Scientist: How does a nanobody grip a surface with so few large side chains? This site, on a DUF3168 domain-containing protein from Burkholderiales, is an alanine-rich helical face with scattered acids and amides, beside a loop.

The target is MTIQEQLFALLSNATPAAERVYPLIAPDAVARPYVIFQRVSANTENILYGSSGLINTRIQLDVYATTYAQAQDIAAAIDGLMAAWNVQNVSVLSQDFYEPDAKLHRASIDYSIWHP

The starting nanobody is QVQLQESGGGLVEAGGSLRLSCLGSGLTEPPLWVGWFRQAPGKEREFVASIIKSDGLTNYADSVKGRFTISRDNAKNTVYLQMSSLKPEDTAVYYCAGAITRTEFVWGQGTQVTVSS

Predicted complex (target, then binder):
Amino acid sequence: MTIQEQLFALLSNATPAAERVYPLIAPDAVARPYVIFQRVSANTENILYGSSGLINTRIQLDVYATTYAQAQDIAAAIDGLMAAWNVQNVSVLSQDFYEPDAKLHRASIDYSIWHP
Amino acid sequence: QVQLQESGGGLVEAGGSLRLSCLGSGLTEPPLWVGWFRQAPGKEREFVASIIKSDGLTNYADSVKGRFTISRDNAKNTVYLQMSSLKPEDTAVYYCAGAITRTEFVWGQGTQVTVSS
């Protein structure tokens, strides 16, 4: 499974966003709340005579919810699931936004993830 | 320090019911999110059910939907998992976990549920 597929399996059905976890773009008229993820970068970890077999991938997750409190609750759940995950990762940035055109709160979290 | 303590596990016959409790101690307010997980021998831990603080919305794994209900009593700092129509496949150690804050996540120790046929 790709790291993106593993991330989907980790998050799907573990929060009020349910299975509404999408790469890059959510469908039109998607129910709220939902989660978007995107790969920001991916780098191979190399040693002198070849690849280490690890990739360092930066993933941005964005929680969209109709209230600030729900966005924070879902973000906290994601932080906890990521911390308990057997794939090594660390949160590197967390920000809160409001999207006025969509009338949604957005909680944004960046993770650095190491995987084969 | 926040701690979570499961109780209510035990032996039950197929088709029976159990209610698990997850008691929080050291809480100054309800956890942002509480989830139930389970792990059968030789299998990976799997998600069962969850509830969030802000509006009490719940979510369930497909395997338990319609049979299990998560609920909370904030006055008692307790989250419950009501399990009905139990099957041998539900046999596992059940864990509660809580996102207390954005930076504090806590596991309980687990409680054994055994469903005999």
């Amino acid at each position: 499974m790709t790291i993106q597929e593993q991330l989907f399996a980790l998050l799907s059905n573990a929060t009020p966003a349910a299975e509404r976890v999408y790469p890059l773009i959510a469908p039109d008229a998607v129910a709220r709340p939902y989660v978007i993820f995107q790969r920001v970068s991916a780098n191979t970890e190399n040693i002198l005579y070849g690849s280490s077999g690890l990739i360092n991938t930066r993933i941005q997750l964005d929680v969209y919810a109709t209230t600030y409190a729900q966005a924070q609750d879902i973000a906290a759940a994601i932080d906890g699931l990521m911390a308990a995950w057997n794939v090594q990762n660390v949160s590197v940035l967390s920000q809160d936004f409001y999207e006025p055109d969509a009338k949604l709160h957005r909680a944004s979290i960046d993770y650095s993830i190491w995987h084969p | 320090q926040v701690q979570l303590q499961e109780s209510g596990g035990g032996l039950v016959e197929a088709g029976g019911s159990l209610r698990l409790s997850c008691l929080g101690s050291g809480l100054t307010e309800p956890p942002l999110w509480v989830g139930w997980f389970r792990q059968a021998p030789g299998k990976e831990r799997e998600f069962v059910a969850s509830i969030i603080k802000s509006d009490g919305l719940t979510n369930y794994a497909d395997s338990v939907k319609g049979r299990f209900t998560i609920s909370r009593d904030n006055a008692k700092n307790t989250v419950y998992l009501q399990m009905s129509s139990l099957k041998p496949e539900d046999t596992a150690v059940y864990y509660c976990a809580g996102a207390i804050t954005r930076t504090e996540f806590v596991w309980g120790q687990g409680t054994q549920v055994t469903v005999s046929s």

Colleague: It has to fit closely over the small residues and find partners for the polar groups. The structures and changes in binding discussed here are all computed, with none measured. Numbering is sequential along each chain, without an antibody scheme.

Scientist: Take the nanobody edits K53Y and F105Y. In CDR2, K53 hydrogen-bonds through its backbone to target D73, while F105 in CDR3 rests on target G80.

Colleague: That mutant is expected to be a much weaker binder. It has no reliable modelled pose, so neither tyrosine can be singled out.

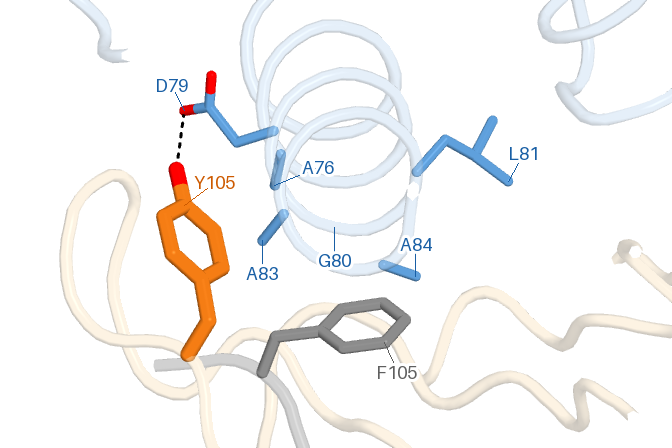
F105Y near target G80, L81 and A83, with the old side chain gray, the new one orange and target residues blue. The close-ups each come from a single predicted structure, whose polar contacts are dashed; the description keeps to bonds found in a majority of the models.

Scientist: What about K53Y with N59M? N59, in CDR2, lies against target N13 and T15 and hydrogen-bonds to the T15 backbone.

Colleague: It underperforms badly in silico, again without a trustworthy pose. Methionine cannot replace that hydrogen bond, but K53Y, common to both mutants, could also be responsible.

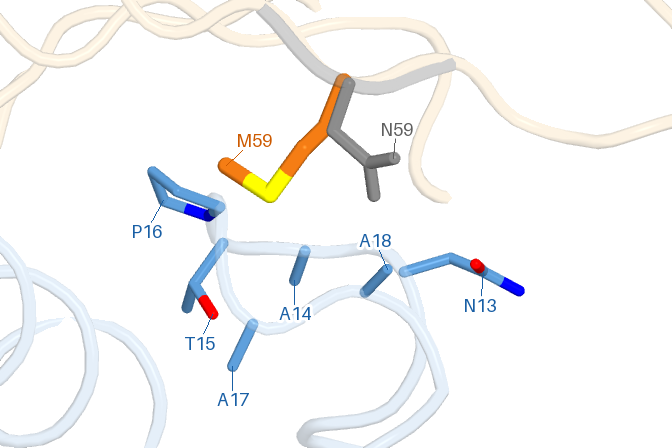
N59M overlaid on the earlier pose, beside target residues N13 to A18.

Scientist: And T103G? This CDR3 threonine has no lasting contact with the target.

Colleague: The edit is expected to enhance affinity, so this becomes the working design. Glycine makes no lasting contact either, and target D73 loses its packing with L32 and its bond to K53. The contacts don't explain the gain, though glycine may let CDR3 bend more comfortably.

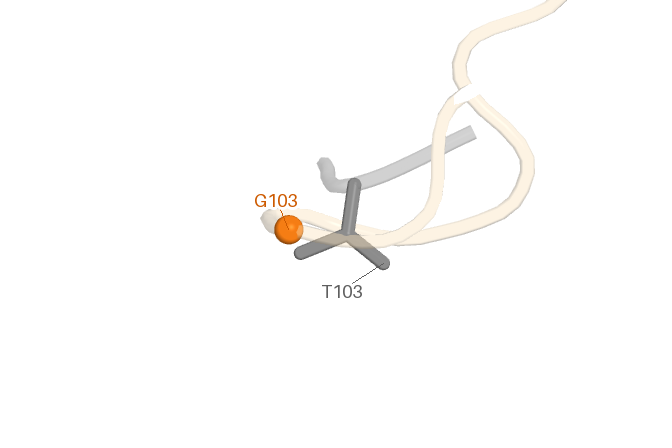
T103G, with no target residue close enough to draw.

Scientist: Suppose we add E29D and K53R. E29 in CDR1 makes no steady contact, and K53 now only grazes target D73.

Colleague: A large drop in affinity is predicted. D29 remains uninvolved. The R53 backbone bonds to D73, L32 returns to D73 and framework F47 reaches target N13. However, nanobody F37, E44 and N59 lose target A84, N86 and A14, respectively, an exchange that doesn't clearly account for the drop.

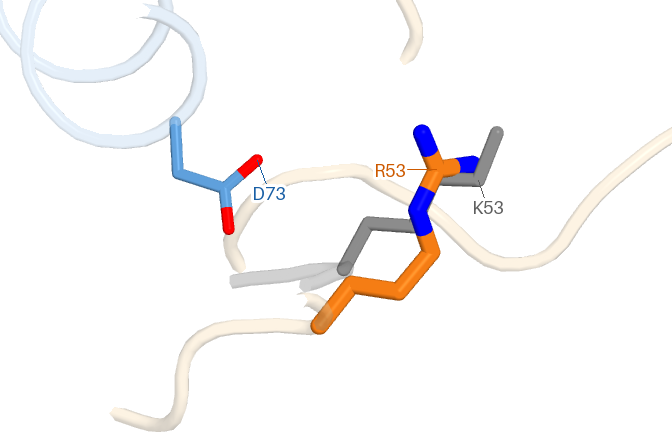
K53R beside target D73.

Scientist: Then what does K53R do alone, replacing that same glancing lysine?

Colleague: It too is expected to reduce affinity sharply, so E29D isn't needed for a loss. Arginine just brushes D73, with no salt bridge despite the opposite charges. The contacts leave the penalty unexplained.

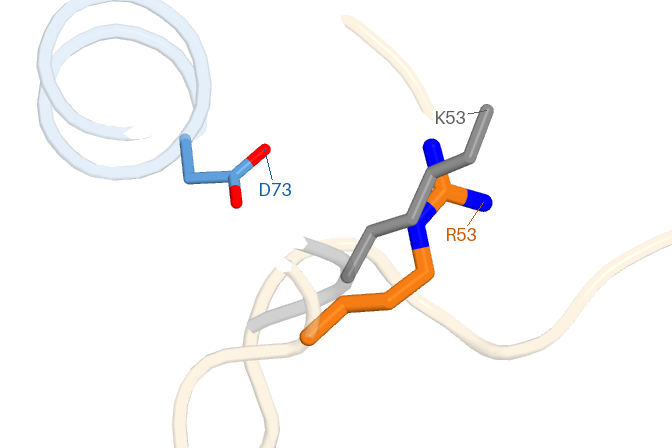
K53R and the neighbouring target residue D73.

Scientist: How about K53R with F105W? In the working design, F105 covers target G80 and A83.

Colleague: This is predicted to be a far weaker binder. R53 still skims D73, while tryptophan leaves G80 and hardly reaches A83. The larger ring may fit poorly, but K53R is already costly alone.

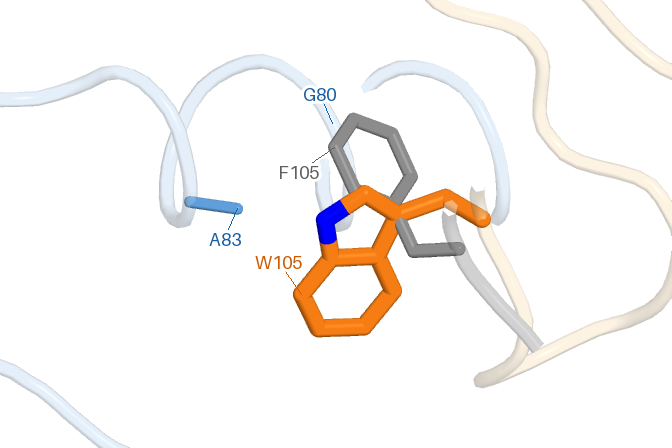
F105W beside target G80 and A83.

Scientist: In CDR1, W33 sits against target A77. What happens with W33V?

Colleague: The mutant underperforms in silico. Valine touches both A76 and A77, but it probably fills the space less well than an aromatic ring.

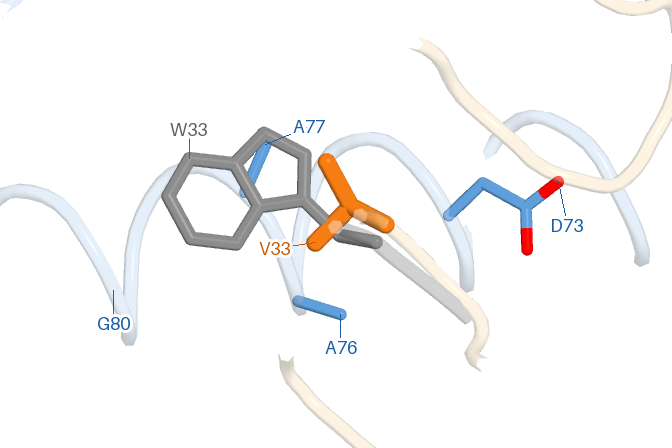
W33V facing target D73, A76, A77 and G80.

Scientist: And D55Y, at the CDR2 aspartate that hydrogen-bonds to target Q70?

Colleague: Expect a much weaker binder, with no dependable pose. A small, charged acceptor presumably suits the glutamine and this stretch of CDR2 better than a bulky ring does.

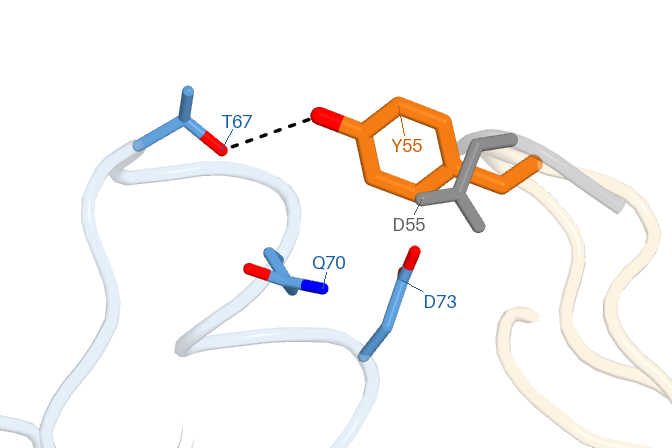
D55Y near target T67, Q70 and D73.

Scientist: Consider N59R with R102Q. N59 now rests on target A14 and T15. R102, in CDR3, lies over target A75 and A76, hydrogen-bonds to Q72 and S94, and forms a salt bridge with D79.

Colleague: Together they are expected to reduce affinity greatly, and the pose is uncertain. Glutamine lacks the charge to pair with D79, a plausible cause, although N59R may contribute.

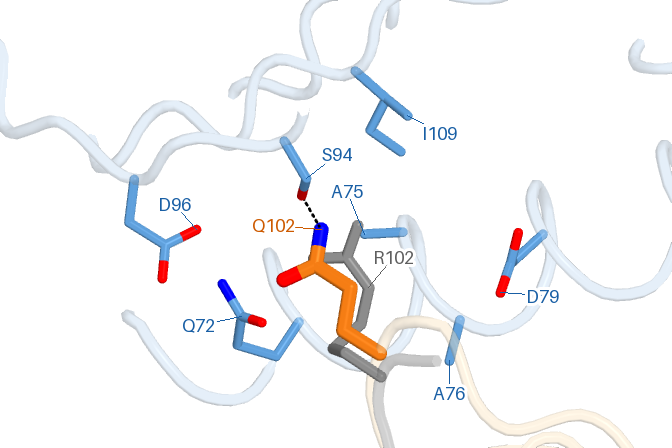
R102Q among target Q72, A75, A76, D79 and S94.

Scientist: What if D55F and F105Y replace the partners of target Q70 and of G80 and A83?

Colleague: The mutant falls far behind in silico and finds no convincing pose. Phenylalanine cannot hydrogen-bond to Q70, and a ring at 55 is already unfavorable in D55Y, so the effect of F105Y stays unresolved.

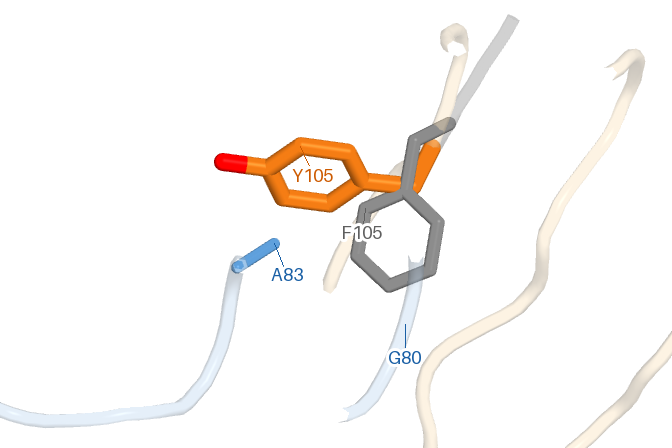
F105Y next to target G80 and A83.

Scientist: How do I52L and A99T fare? I52 in CDR2 touches target P16 and D73, and A99 in CDR3 touches target A76.

Colleague: Predicted affinity is essentially unchanged, and the working design stays as it is. Leucine keeps the isoleucine's contacts. Threonine stays on A76 and bonds to the backbones of A76 and G80, while framework R45 bonds to the target A84 backbone. Those gains may be cancelled as F37, S54 and D55 lose target L81, A69 and Q70, respectively.

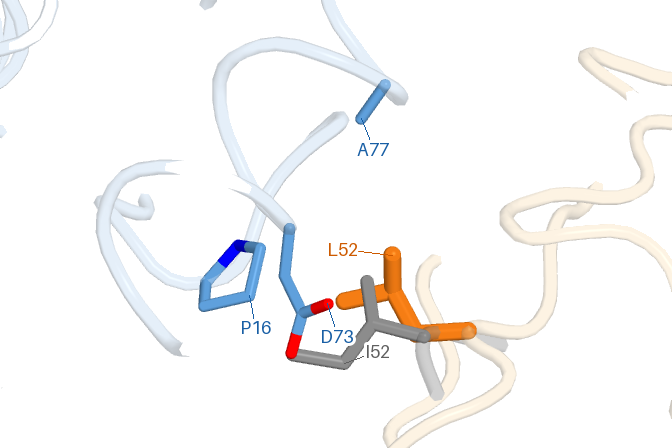
I52L near target P16, D73 and A77.

Scientist: And R102Y alone, replacing the arginine that links target Q72, D79 and S94?

Colleague: It is expected to reduce affinity steeply, leaving no credible pose. Here the loss belongs to position 102. Tyrosine can pack and hydrogen-bond, but it probably cannot stand in for a flexible, positive side chain beside D79.

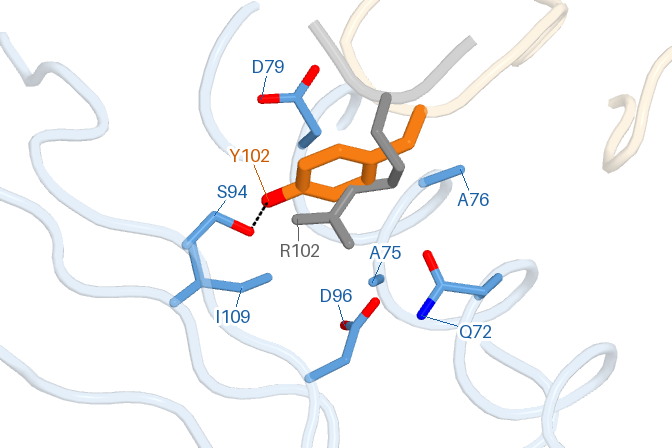
R102Y facing target Q72, A76, D79 and S94.

Scientist: Take S54L with N59H. S54 in CDR2 touches target A69 and hydrogen-bonds to D73 through both side chain and backbone. N59 lies on target A14 and T15.

Colleague: A much weaker binder is predicted. Histidine adds P16 and a bond to the T15 backbone. Leucine packs against A69 and D73 and keeps the backbone bond, but the side-chain bond is gone, as is the D55 bond to Q70. Covering an acid with hydrocarbon may be the cost, though the edits aren't separated.

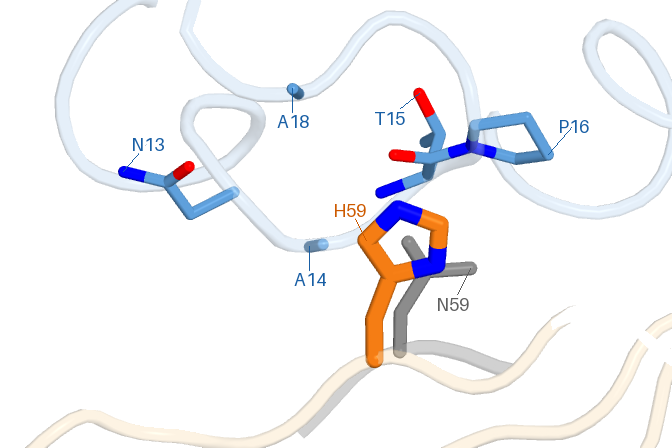
N59H along target N13, A14, T15, P16 and A18.

Scientist: What about L32M with R102S? L32 in CDR1 leans on target A76, and R102 pairs with target D79.

Colleague: That underperforms heavily in silico, with no settled pose. Serine is short and uncharged, so losing the arginine could be explanation enough, whatever methionine does.

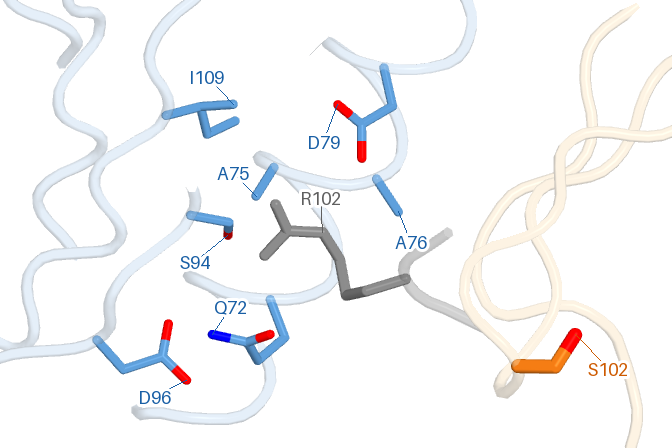
R102S overlaid on the earlier pose, near target Q72, D79 and S94.

Scientist: And L32R with S54N, changing the leucine on target A76 and the serine on A69 and D73?

Colleague: They are expected to reduce affinity. R32 lies along Q72, D73 and A76 and forms a salt bridge with D73. N54 touches and hydrogen-bonds to D73 but gives up the backbone bond and A69, while R102 slips off A76. The new charge pair apparently doesn't repay the disturbed fit.

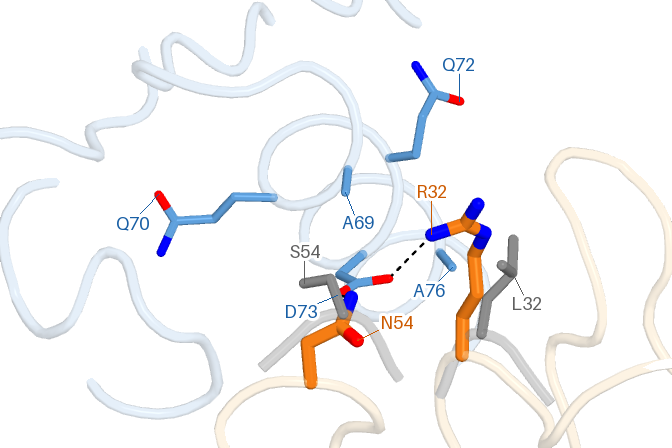
L32R and S54N around target A69, Q72, D73 and A76.

Scientist: Suppose it is L32E with R102F, again replacing the contact with target A76 and the salt bridge to D79?

Colleague: Predicted affinity falls a long way, and no pose is well supported. Beyond removing the arginine, this puts a negative charge near target D73, which may be repulsive.

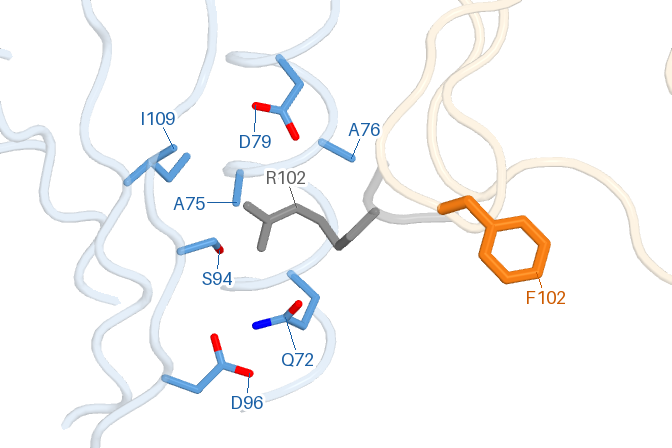
R102F overlaid on the earlier pose, near target A75, A76, D79 and S94.

Scientist: How about W33Y with K53R? W33 rests on target A77, and K53 grazes target D73.

Colleague: This mutant outperforms in silico, and both edits enter the working design. Y33 keeps A77 and hydrogen-bonds to the target A14 backbone, while the R53 backbone bonds to D73. Nanobody L32, F47 and L57 gain target D73, N13 and P33, as F37, E44 and N59 release A84, N86 and A14. Since K53R alone is unfavorable, tyrosine is the likely source of the gain, perhaps because it spans the target's helix and loop.

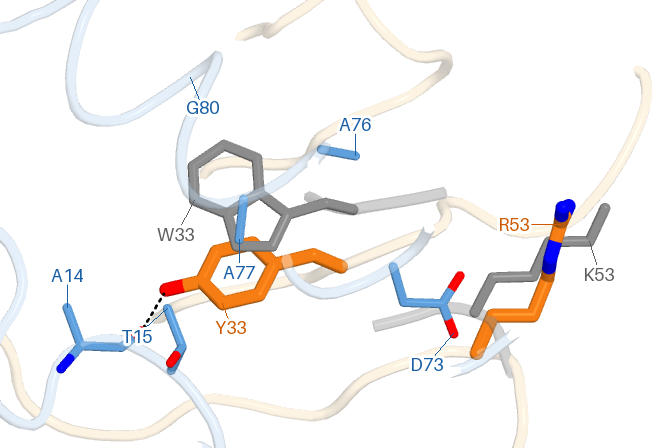
W33Y and K53R near target A14, T15, D73 and A77.

Scientist: From there, what do R53K and F105L do? The R53 backbone bonds to target D73, and F105 sits on target G80.

Colleague: The result is expected to be a stronger binder, so both are carried forward. Lysine keeps the backbone bond and leucine stays on G80. In CDR3, G103 now bonds backbone to backbone with G80, E104 meets A83 and R102 packs against D79. R102 loses its Q72 bond, and framework W107 leaves A84. The smaller leucine may let CDR3 settle against the helix, but restoring lysine could help too.

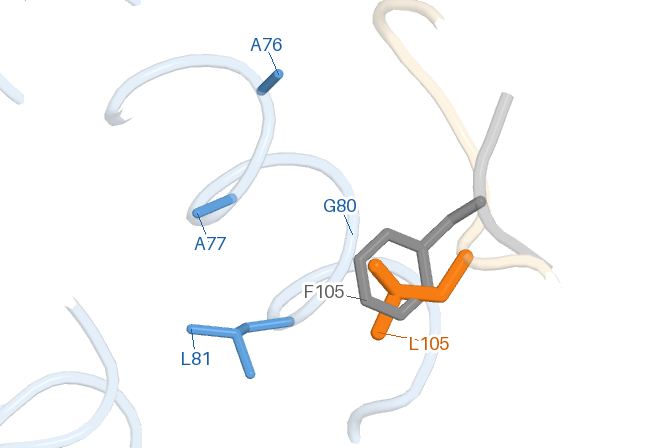
F105L beside target A76, A77, G80 and L81.

Scientist: And Y33F with L57N? Y33 touches target A77 and bonds to the A14 backbone, while L57 in CDR2 lies against target P16 and P33.

Colleague: The pair is expected to reduce affinity substantially. F33 rests on A76 and A77 but has no hydroxyl for A14, and N57 keeps only P16. Nanobody F37 and E44 regain target A84 and N86, while L32, F47 and I52 lose D73, N13 and Q70. Either the missing hydroxyl or the reduced proline packing could be responsible.

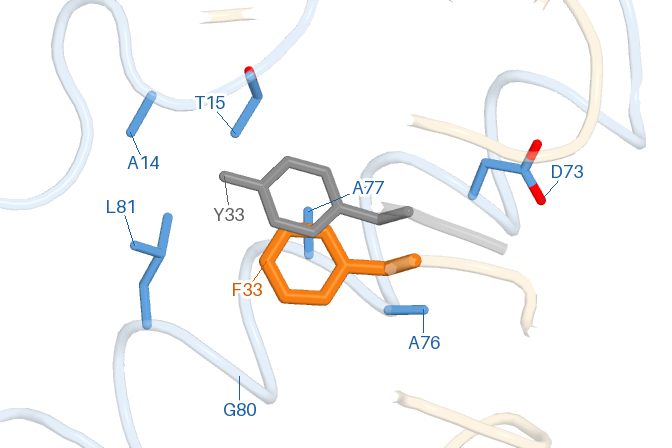
Y33F near target A14, T15, A76 and A77.

Scientist: Which design comes out best overall?

Colleague: The one carrying W33Y, T103G and F105L, with lysine back at 53. It far outperforms the start in silico, and its interface is predicted with confidence.

Its sequence is QVQLQESGGGLVEAGGSLRLSCLGSGLTEPPLYVGWFRQAPGKEREFVASIIKSDGLTNYADSVKGRFTISRDNAKNTVYLQMSSLKPEDTAVYYCAGAITRGELVWGQGTQVTVSS

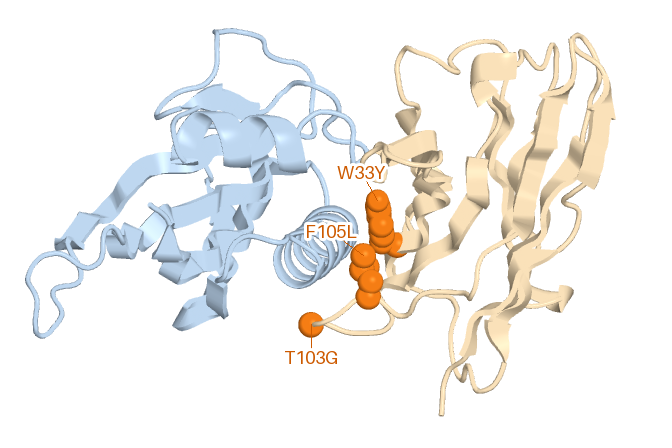
The final complex, with the target pale blue, the nanobody pale orange and side chains that differ from the start as orange spheres.

Scientist: So what does this target want from a binder?

Colleague: The predictions favor arginine at nanobody position 102, reaching target D79 and S94, and tyrosine at 33, linking target A77 to the A14 backbone. They favor small polar residues, S54 and D55, opposite target D73 and Q70, and glycine at 103. Leucine at 105 suits G80, though it only appears alongside another edit. The best design also keeps nanobody L32, I52 and L57 packed against the helix and prolines, and N59 bonded to the loop backbone.

The predictions argue against uncharged residues at 102, aromatic rings at 55, valine at 33 and, less certainly, larger residues at 54. At 53, where the backbone makes the bond, lysine is the safer choice. Avoid adding a charge or a contact at the expense of the close fit around it.